# Interface mutations in a nanobody designed against a DUF4649 family protein

The target, a DUF4649 family protein: MLNIYYQVAEDAKPMEKEYGSVNEFLQGQYLEVPPLQDHFKVIKATIDGEEVTLKDQTIGGLFNLLNK

The starting nanobody: AVQLQASGGGFVQPGGSLRLSCAASGFLGSVEMIGWFRQAPGKEREFVSAILLKFGLPYYADSVKGRFTISRDNSKNTVYLQMNSLRAEDTATYYCAALTTEGNSFGDPGEYAYWGQGTQVTVSS

Computed backbone of the complex, before any changes:
Amino acid sequence: MLNIYYQVAEDAKPMEKEYGSVNEFLQGQYLEVPPLQDHFKVIKATIDGEEVTLKDQTIGGLFNLLNK
Amino acid sequence: AVQLQASGGGFVQPGGSLRLSCAASGFLGSVEMIGWFRQAPGKEREFVSAILLKFGLPYYADSVKGRFTISRDNSKNTVYLQMNSLRAEDTATYYCAALTTEGNSFGDPGEYAYWGQGTQVTVSS
């Protein structure tokens, strides 16, 4: 289970998106209009409760990390 | 319904410190953030600080960064604003407010559904 805590803008309330799997996230990001835009700031991401370490704290950075 | 009670204001000299408290009660299940706003006479209500309750993640206005610290006490549903290095410009009525699942911007007072009564902070020599 992948949980993503993100902000759409600097002063936006943090939001949460949950995926049943990493593959569900990756599939969504390949859509013509992805559920989460690449530039959204990632506050925190967890896989089965374990925090993912990101160098690039954006949805795009998370996608690049997990799409291997 | 959510009830918020702000307290801890007072008179203090420049360079001094105060700690404000915001006690929340009622049905808190929809409350995601607690924010502090302030309003000086003749001015608009301005954002000071907010905390995301789930992670204790703090946010600050640029004018207070490094001087103010927001925190929470989960056991009592209380949020604190520690105000250090106070300046005359910090003189205002301070309000705490609750941002629920229906609000989007934590910096916009119009997005907050519940408000406490104000507590006065006066910084003067």

The site had two parts. Target residues Tyr5, Gln7, Glu16, Lys41, Ile43 and Lys44 lay in strands, a surface approached by the nanobody's CDR2. A target loop ran from Glu10 to Pro14, and CDR1 and CDR3 gathered around its Lys13. Numbering is sequential along each chain and follows no antibody scheme.

All structures and binding outcomes here were computed, and none was measured.

## Mutant 1: positions 103 and 104

Introduced into CDR3, glutamate in place of Gly103 and aspartate in place of Asn104 were a predicted setback for binding. Both original residues had hydrogen-bonded to target Lys13 through their backbones. The mutant could not be placed reliably on the target, so its contacts offered no explanation. The starting design remained the parent sequence, the best so far and the basis for the next mutant.

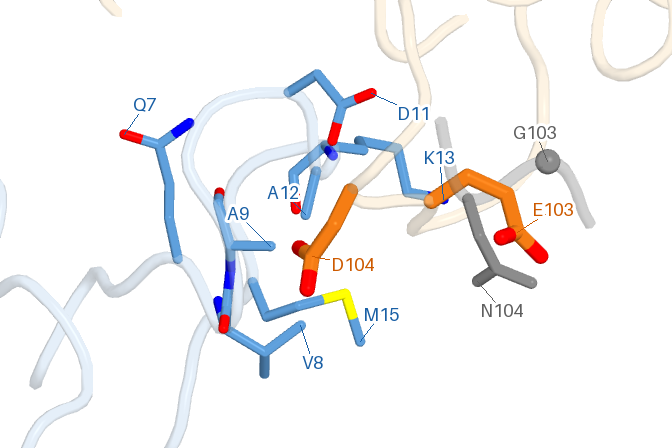
Glu103 and Asp104 laid onto the parent's pose near target Asp11, Ala12 and Lys13, with old side chains gray, new ones orange and target residues blue. Here and below, any dashes link polar atoms that lie close in one sampled model; the text goes by what most predictions agree on, which may be fewer bonds.

## Mutant 2: positions 59 and 104

Put simply, leucine in place of Tyr59 and tryptophan in place of Asn104 were predicted to make the nanobody stick less tightly. Tyr59 in CDR2 had rested against target Gln7, while Asn104 had paired backbone to backbone with target Lys13. No trustworthy pose emerged, and either the lost ring or the added bulk could have been responsible.

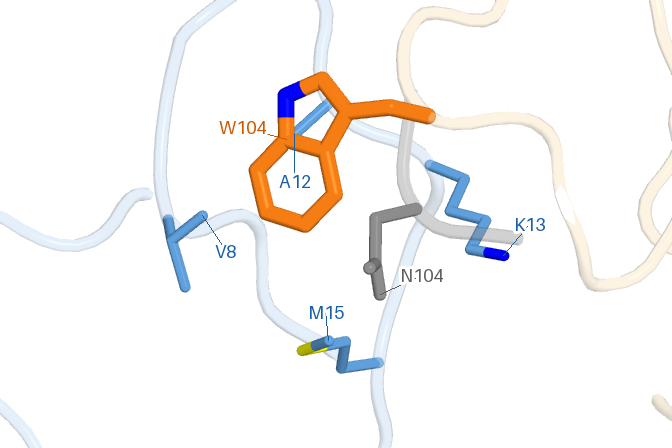
Tryptophan in place of Asn104, near target Val8, Ala12, Lys13 and Met15.

## Mutant 3: positions 55 and 106

With threonine in place of Phe55 and lysine in place of Phe106, the modelled interface bound worse. Phe55 in CDR2 had leaned on target Tyr5. Phe106 in CDR3 had covered target Asp11 and Ala12 and made a backbone hydrogen bond to the former. Exchanging both rings for polar side chains plausibly cost nonpolar contact, but the mutant's placement was too uncertain to tell.

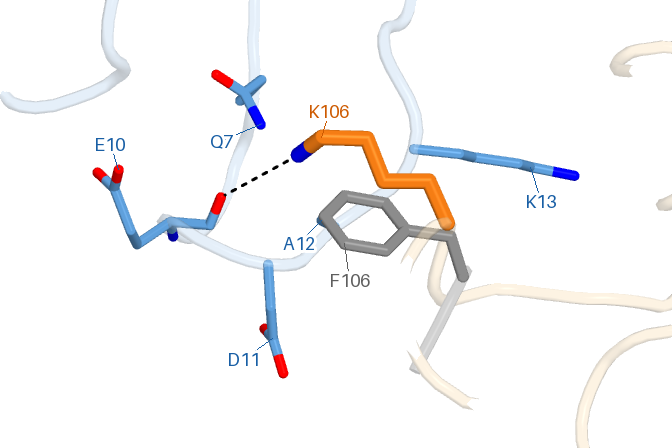
Lysine in place of Phe106, beside the target loop from Glu10 to Lys13.

## Mutant 4: positions 32 and 104

No effect on affinity was expected from aspartate in place of both Glu32 and Asn104. Although shorter, Asp32 in CDR1 kept the salt bridge to target Lys13, and Asp104 kept the backbone bond to it. This tolerance cast suspicion on Glu103 in mutant 1, without isolating it. The parent sequence was retained.

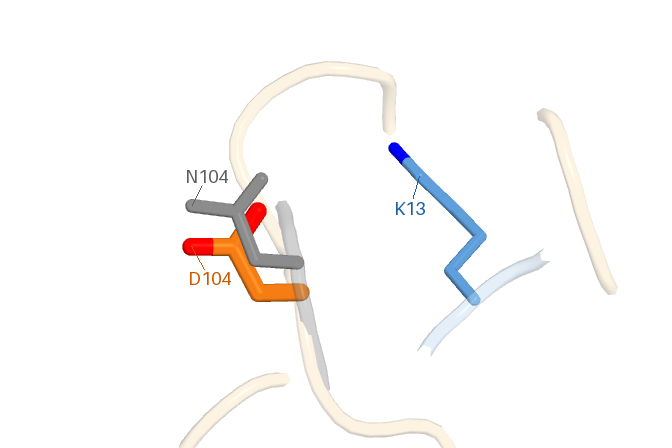
Aspartate in place of Asn104, with target Lys13.

## Mutant 5: position 59

Owing to glutamine in place of Tyr59, the predicted complex weakened. The mutant had no dependable pose, but this time a single mutation was responsible. The flat ring had lain against target Gln7, and a flexible, polar side chain probably could not supply the same surface. The result with leucine in mutant 2 was also consistent with a preference for the ring.

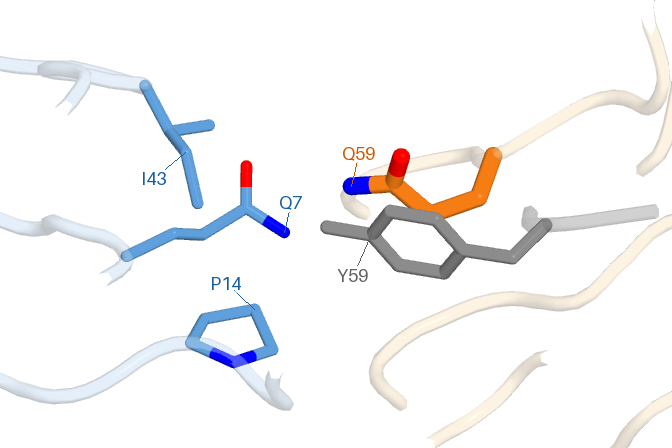
Glutamine in place of Tyr59, near target Gln7, Pro14 and Ile43.

## Mutant 6: position 57

Introduced into CDR2, tyrosine in place of Leu57 was a large improvement for predicted binding. Leucine had touched target Ile43. Tyrosine preserved that contact and added a hydrogen bond to target Lys41, its ring and hydroxyl apparently suiting a nonpolar patch with a charged neighbour.

Elsewhere, nanobody Phe55 gained contact with target Lys44 and nanobody Tyr59 hydrogen-bonded to target Gln7, while Ser105 in CDR3 lost its bond to the backbone of target Asp11. The benefit may therefore have been spread across CDR2. This mutant became the parent sequence.

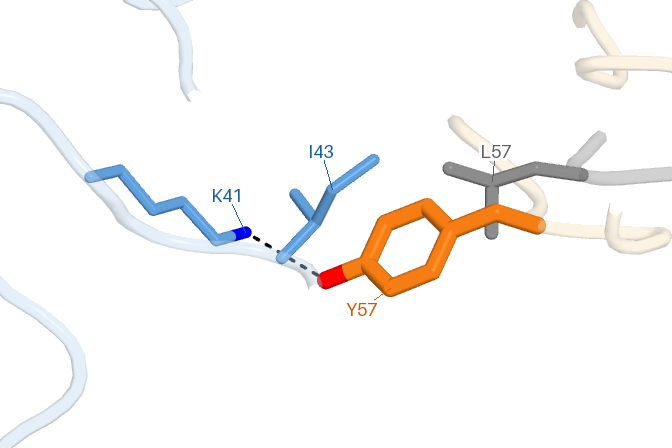
Tyrosine in place of Leu57, with target Lys41 and Ile43.

## Mutant 7: position 55

Leucine in place of Phe55 made the nanobody stick more tightly in the prediction. Phenylalanine had contacted target Tyr5 and Lys44, and leucine reached Ile43 as well. A branched side chain seemed to fit among these strand residues better than a rigid ring, while staying nonpolar. Leu55 was carried forward.

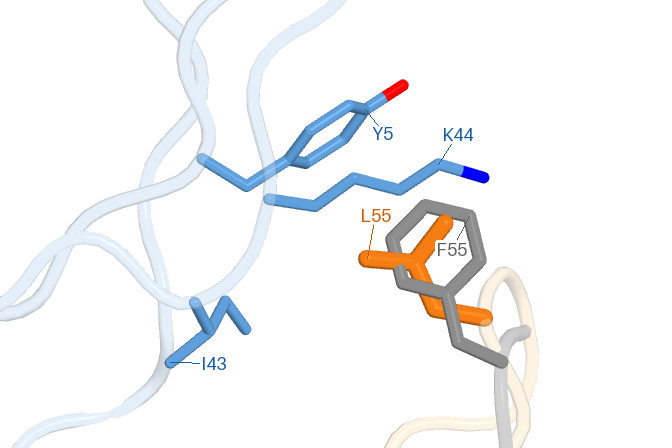
Leucine in place of Phe55, among target Tyr5, Ile43 and Lys44.

## Mutant 8: positions 57 and 59

With alanine in place of Tyr57 and glycine in place of Tyr59, computed binding was far worse. Tyr57 had engaged target Lys41 and Ile43, and Tyr59 target Gln7 and Pro14, each combining packing with a hydrogen bond. The mutant could not be positioned with confidence, probably because so much of the CDR2 contact surface had gone at once.

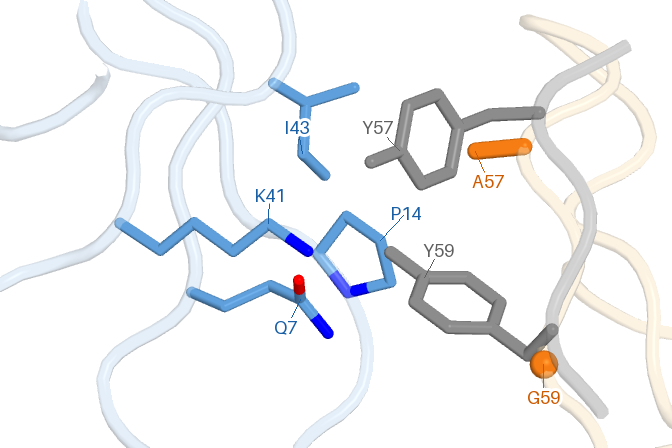
Alanine in place of Tyr57 and glycine in place of Tyr59, near target Gln7, Pro14, Lys41 and Ile43.

## Mutant 9: position 57

The expected effect of glutamate in place of Tyr57 on affinity was strongly detrimental. An acid might seem a natural partner for target Lys41, but no salt bridge formed and the hydrogen bond disappeared. Glu57 still touched target Ile43, while nanobody Leu55 lost target Lys44. Complementary charge was apparently no substitute for tyrosine's shape and reach.

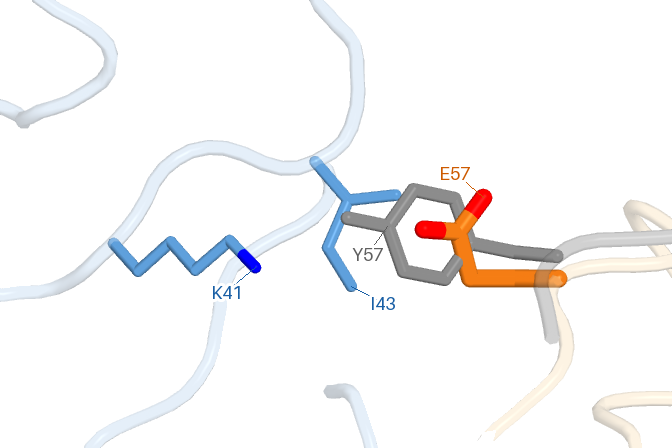
Glutamate in place of Tyr57, with target Lys41 and Ile43.

## Mutant 10: position 105

With tyrosine in place of Ser105, the modelled complex stayed about as strong as before. In this parent, the CDR3 serine hydrogen-bonded to target Asp11. Tyrosine instead lay across target Asp11 and Ala12, seemingly an even trade of a polar bond for packing. The parent sequence did not change.

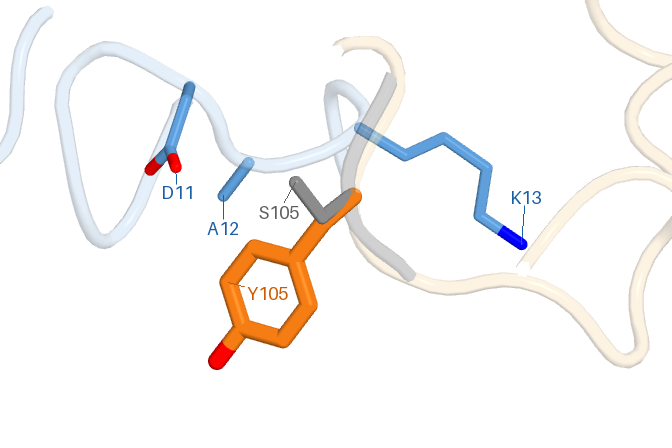
Tyrosine in place of Ser105, beside target Asp11, Ala12 and Lys13.

## Mutant 11: position 57

Introduced into the parent sequence, isoleucine in place of Tyr57 was a large setback for predicted binding. Contact with target Ile43 survived, but the bond to target Lys41 did not. Nanobody Lys54 and Leu55 also lost their packing against target Tyr5 and Lys44, respectively. As with the original leucine, hydrophobicity alone seemed insufficient, and tyrosine appeared to help seat its neighbours.

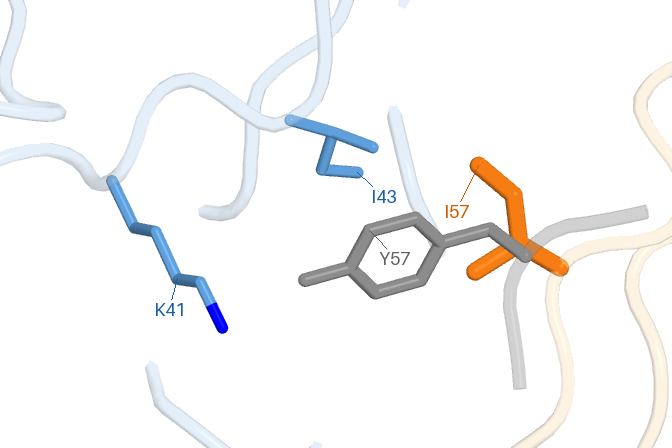
Isoleucine in place of Tyr57, with target Lys41 and Ile43.

## Mutant 12: positions 52 and 105

Put simply, tyrosine in place of both Leu52 and Ser105 was predicted to make the nanobody stick more tightly. Tyr52 in CDR2 met target Pro14, as leucine had, and Tyr105 again traded a hydrogen bond for packing against target Asp11 and Ala12.

Because Tyr105 alone had been neutral, the gain pointed to Tyr52, by itself or in combination with Tyr105. Aromatic rings often stack well against proline, though the contacts did not establish that explanation. Both mutations entered the parent sequence.

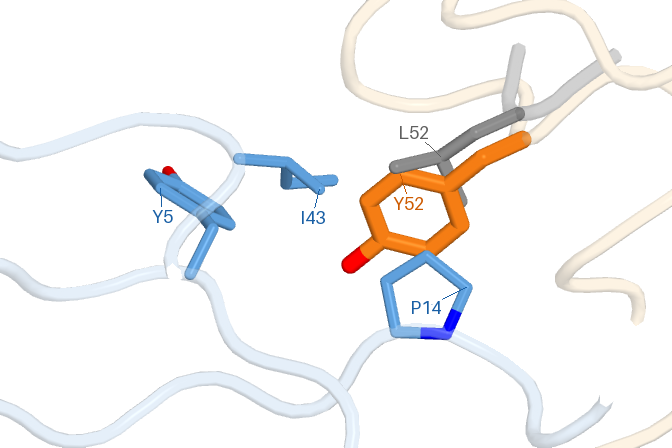
Tyrosine in place of Leu52, near target Tyr5, Pro14 and Ile43.

## Mutant 13: positions 32 and 52

For the mutant with arginine in place of Glu32 and phenylalanine in place of Tyr52, the modelled interface bound far worse. Glu32 had formed a salt bridge with target Lys13, and Tyr52 had rested on target Pro14. Putting a positive charge beside the lysine was the likelier problem, since aspartate had been tolerated. Without a reliable pose or separate mutants, however, the missing hydroxyl could not be excluded.

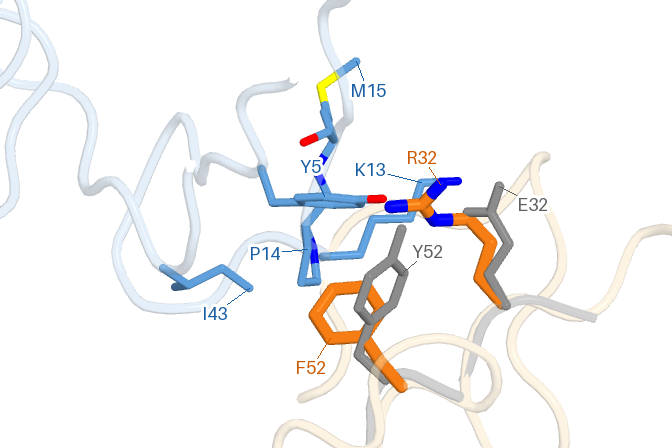
Arg32 and Phe52 laid onto the parent's pose, near target Lys13 and Pro14.

## Mutant 14: positions 57 and 100

Tryptophan in place of Tyr57, together with isoleucine in place of Thr100, was detrimental to predicted affinity. In this parent, Tyr57 touched target Ile43 but no longer bonded to Lys41, suggesting that its value went beyond that bond.

Tryptophan spread over target Tyr5, Pro14, Ile43 and Lys44, perhaps crowding out its neighbours: nanobody Lys54 lost its packing against Tyr5, and nanobody Leu55 lost Ile43 and Lys44. In CDR3, Ile100 only grazed target Lys13, where threonine had made a backbone hydrogen bond. Either mutation could have caused the decline.

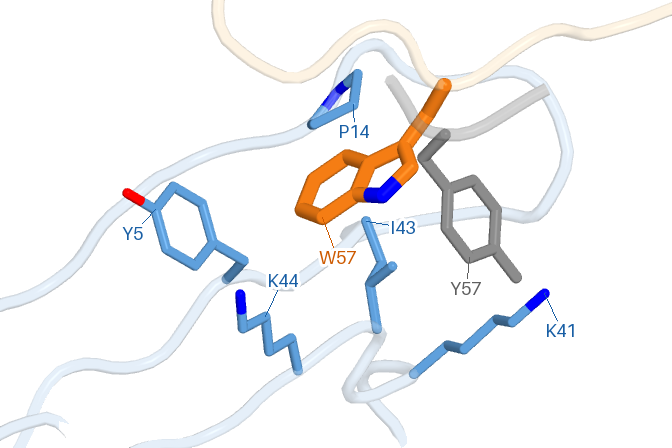
Tryptophan in place of Tyr57, among target Tyr5, Pro14, Lys41, Ile43 and Lys44.

## Mutant 15: positions 57 and 103

Owing to isoleucine in place of Tyr57 and aspartate in place of Gly103, the computed complex weakened greatly. Ile57 still met target Ile43, but nanobody Leu55 lost both target Ile43 and Lys44. Asp103 preserved the backbone bond to target Lys13. Isoleucine alone had been very costly in mutant 11, so it probably accounted for much of this loss.

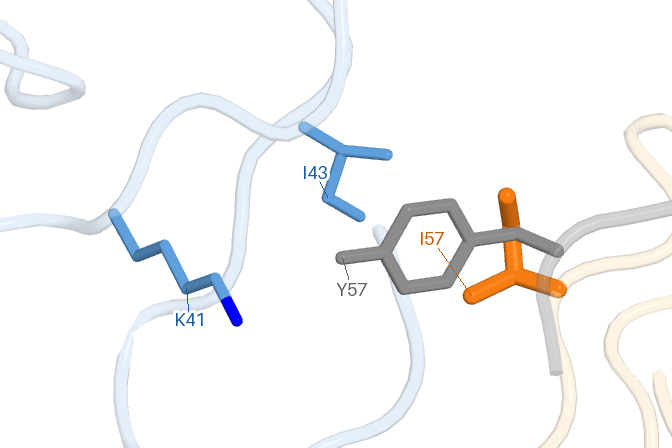
Isoleucine in place of Tyr57, near target Lys41 and Ile43.

## Mutant 16: position 101

Introduced into CDR3, serine in place of Thr101 was a neutral change for predicted binding. Both residues hydrogen-bonded to target Lys13 through the backbone, so threonine's extra methyl group seemed to contribute little. The parent sequence kept threonine.

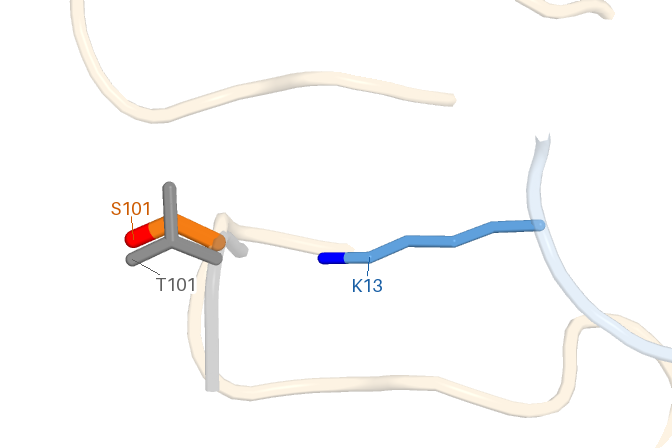
Serine in place of Thr101, with target Lys13.

## Mutant 17: positions 101 and 104

With serine in place of Thr101 and aspartate in place of Asn104, the nanobody was expected to stick much as before. Both backbone bonds to target Lys13 persisted, presumably because side chains of similar size left the CDR3 main chain undisturbed. Neither mutation was carried forward.

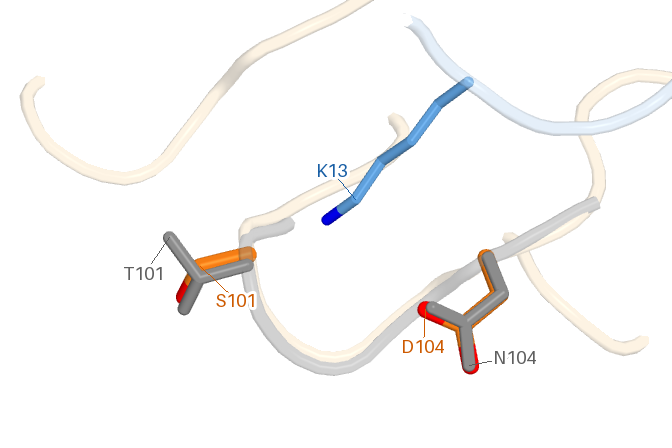
Serine in place of Thr101 and aspartate in place of Asn104, with target Lys13.

## The resulting design and the target's preferences

The best design was mutant 12: AVQLQASGGGFVQPGGSLRLSCAASGFLGSVEMIGWFRQAPGKEREFVSAIYLKLGYPYYADSVKGRFTISRDNSKNTVYLQMNSLRAEDTATYYCAALTTEGNYFGDPGEYAYWGQGTQVTVSS

It differed from the start by Tyr52, Leu55, Tyr57 and Tyr105. Its predicted binding was far better, and its interface was modelled with confidence.

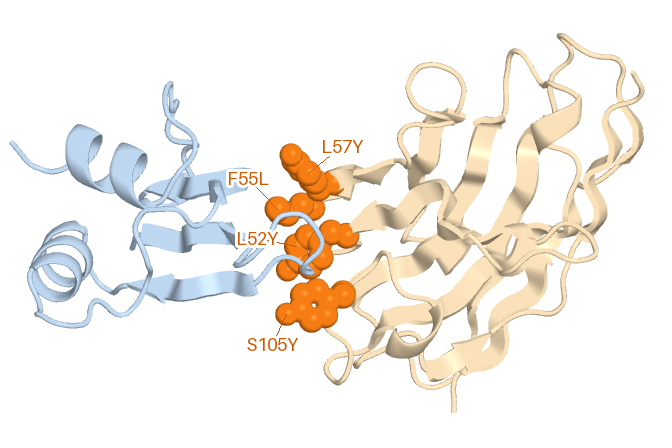
The whole final complex, with the target pale blue, the nanobody pale orange and side chains that differ from the start as orange spheres.

Around the target loop, the predictions favored an acid at nanobody position 32 to pair with target Lys13, with nanobody Met33 and Leu99 packed alongside. CDR3 held the same lysine through the backbone at positions 100, 101, 103 and 104, and conservative changes at 101 and 104 were tolerated. Nanobody Phe106 covered target Asp11 and Ala12, while position 105 accepted serine or tyrosine.

In CDR2, where the predicted gains were concentrated, the favored residues were tyrosine at 57 against target Ile43, tyrosine at 59 against target Gln7, leucine at 55 among target Tyr5, Ile43 and Lys44, and probably tyrosine at 52 against target Pro14. Nanobody Lys54 supplied a salt bridge to target Glu16.

The predictions argued most clearly against an aliphatic or acidic residue at nanobody position 57 and against giving up the ring at 59. Tryptophan at 57 or 104, arginine at 32, isoleucine at 100, acids at 103 and polar residues at 55 or 106 were also disfavored, though only in paired mutations. Overall, the models favored side chains that fitted their own patch of the target while leaving their neighbours' contacts in place.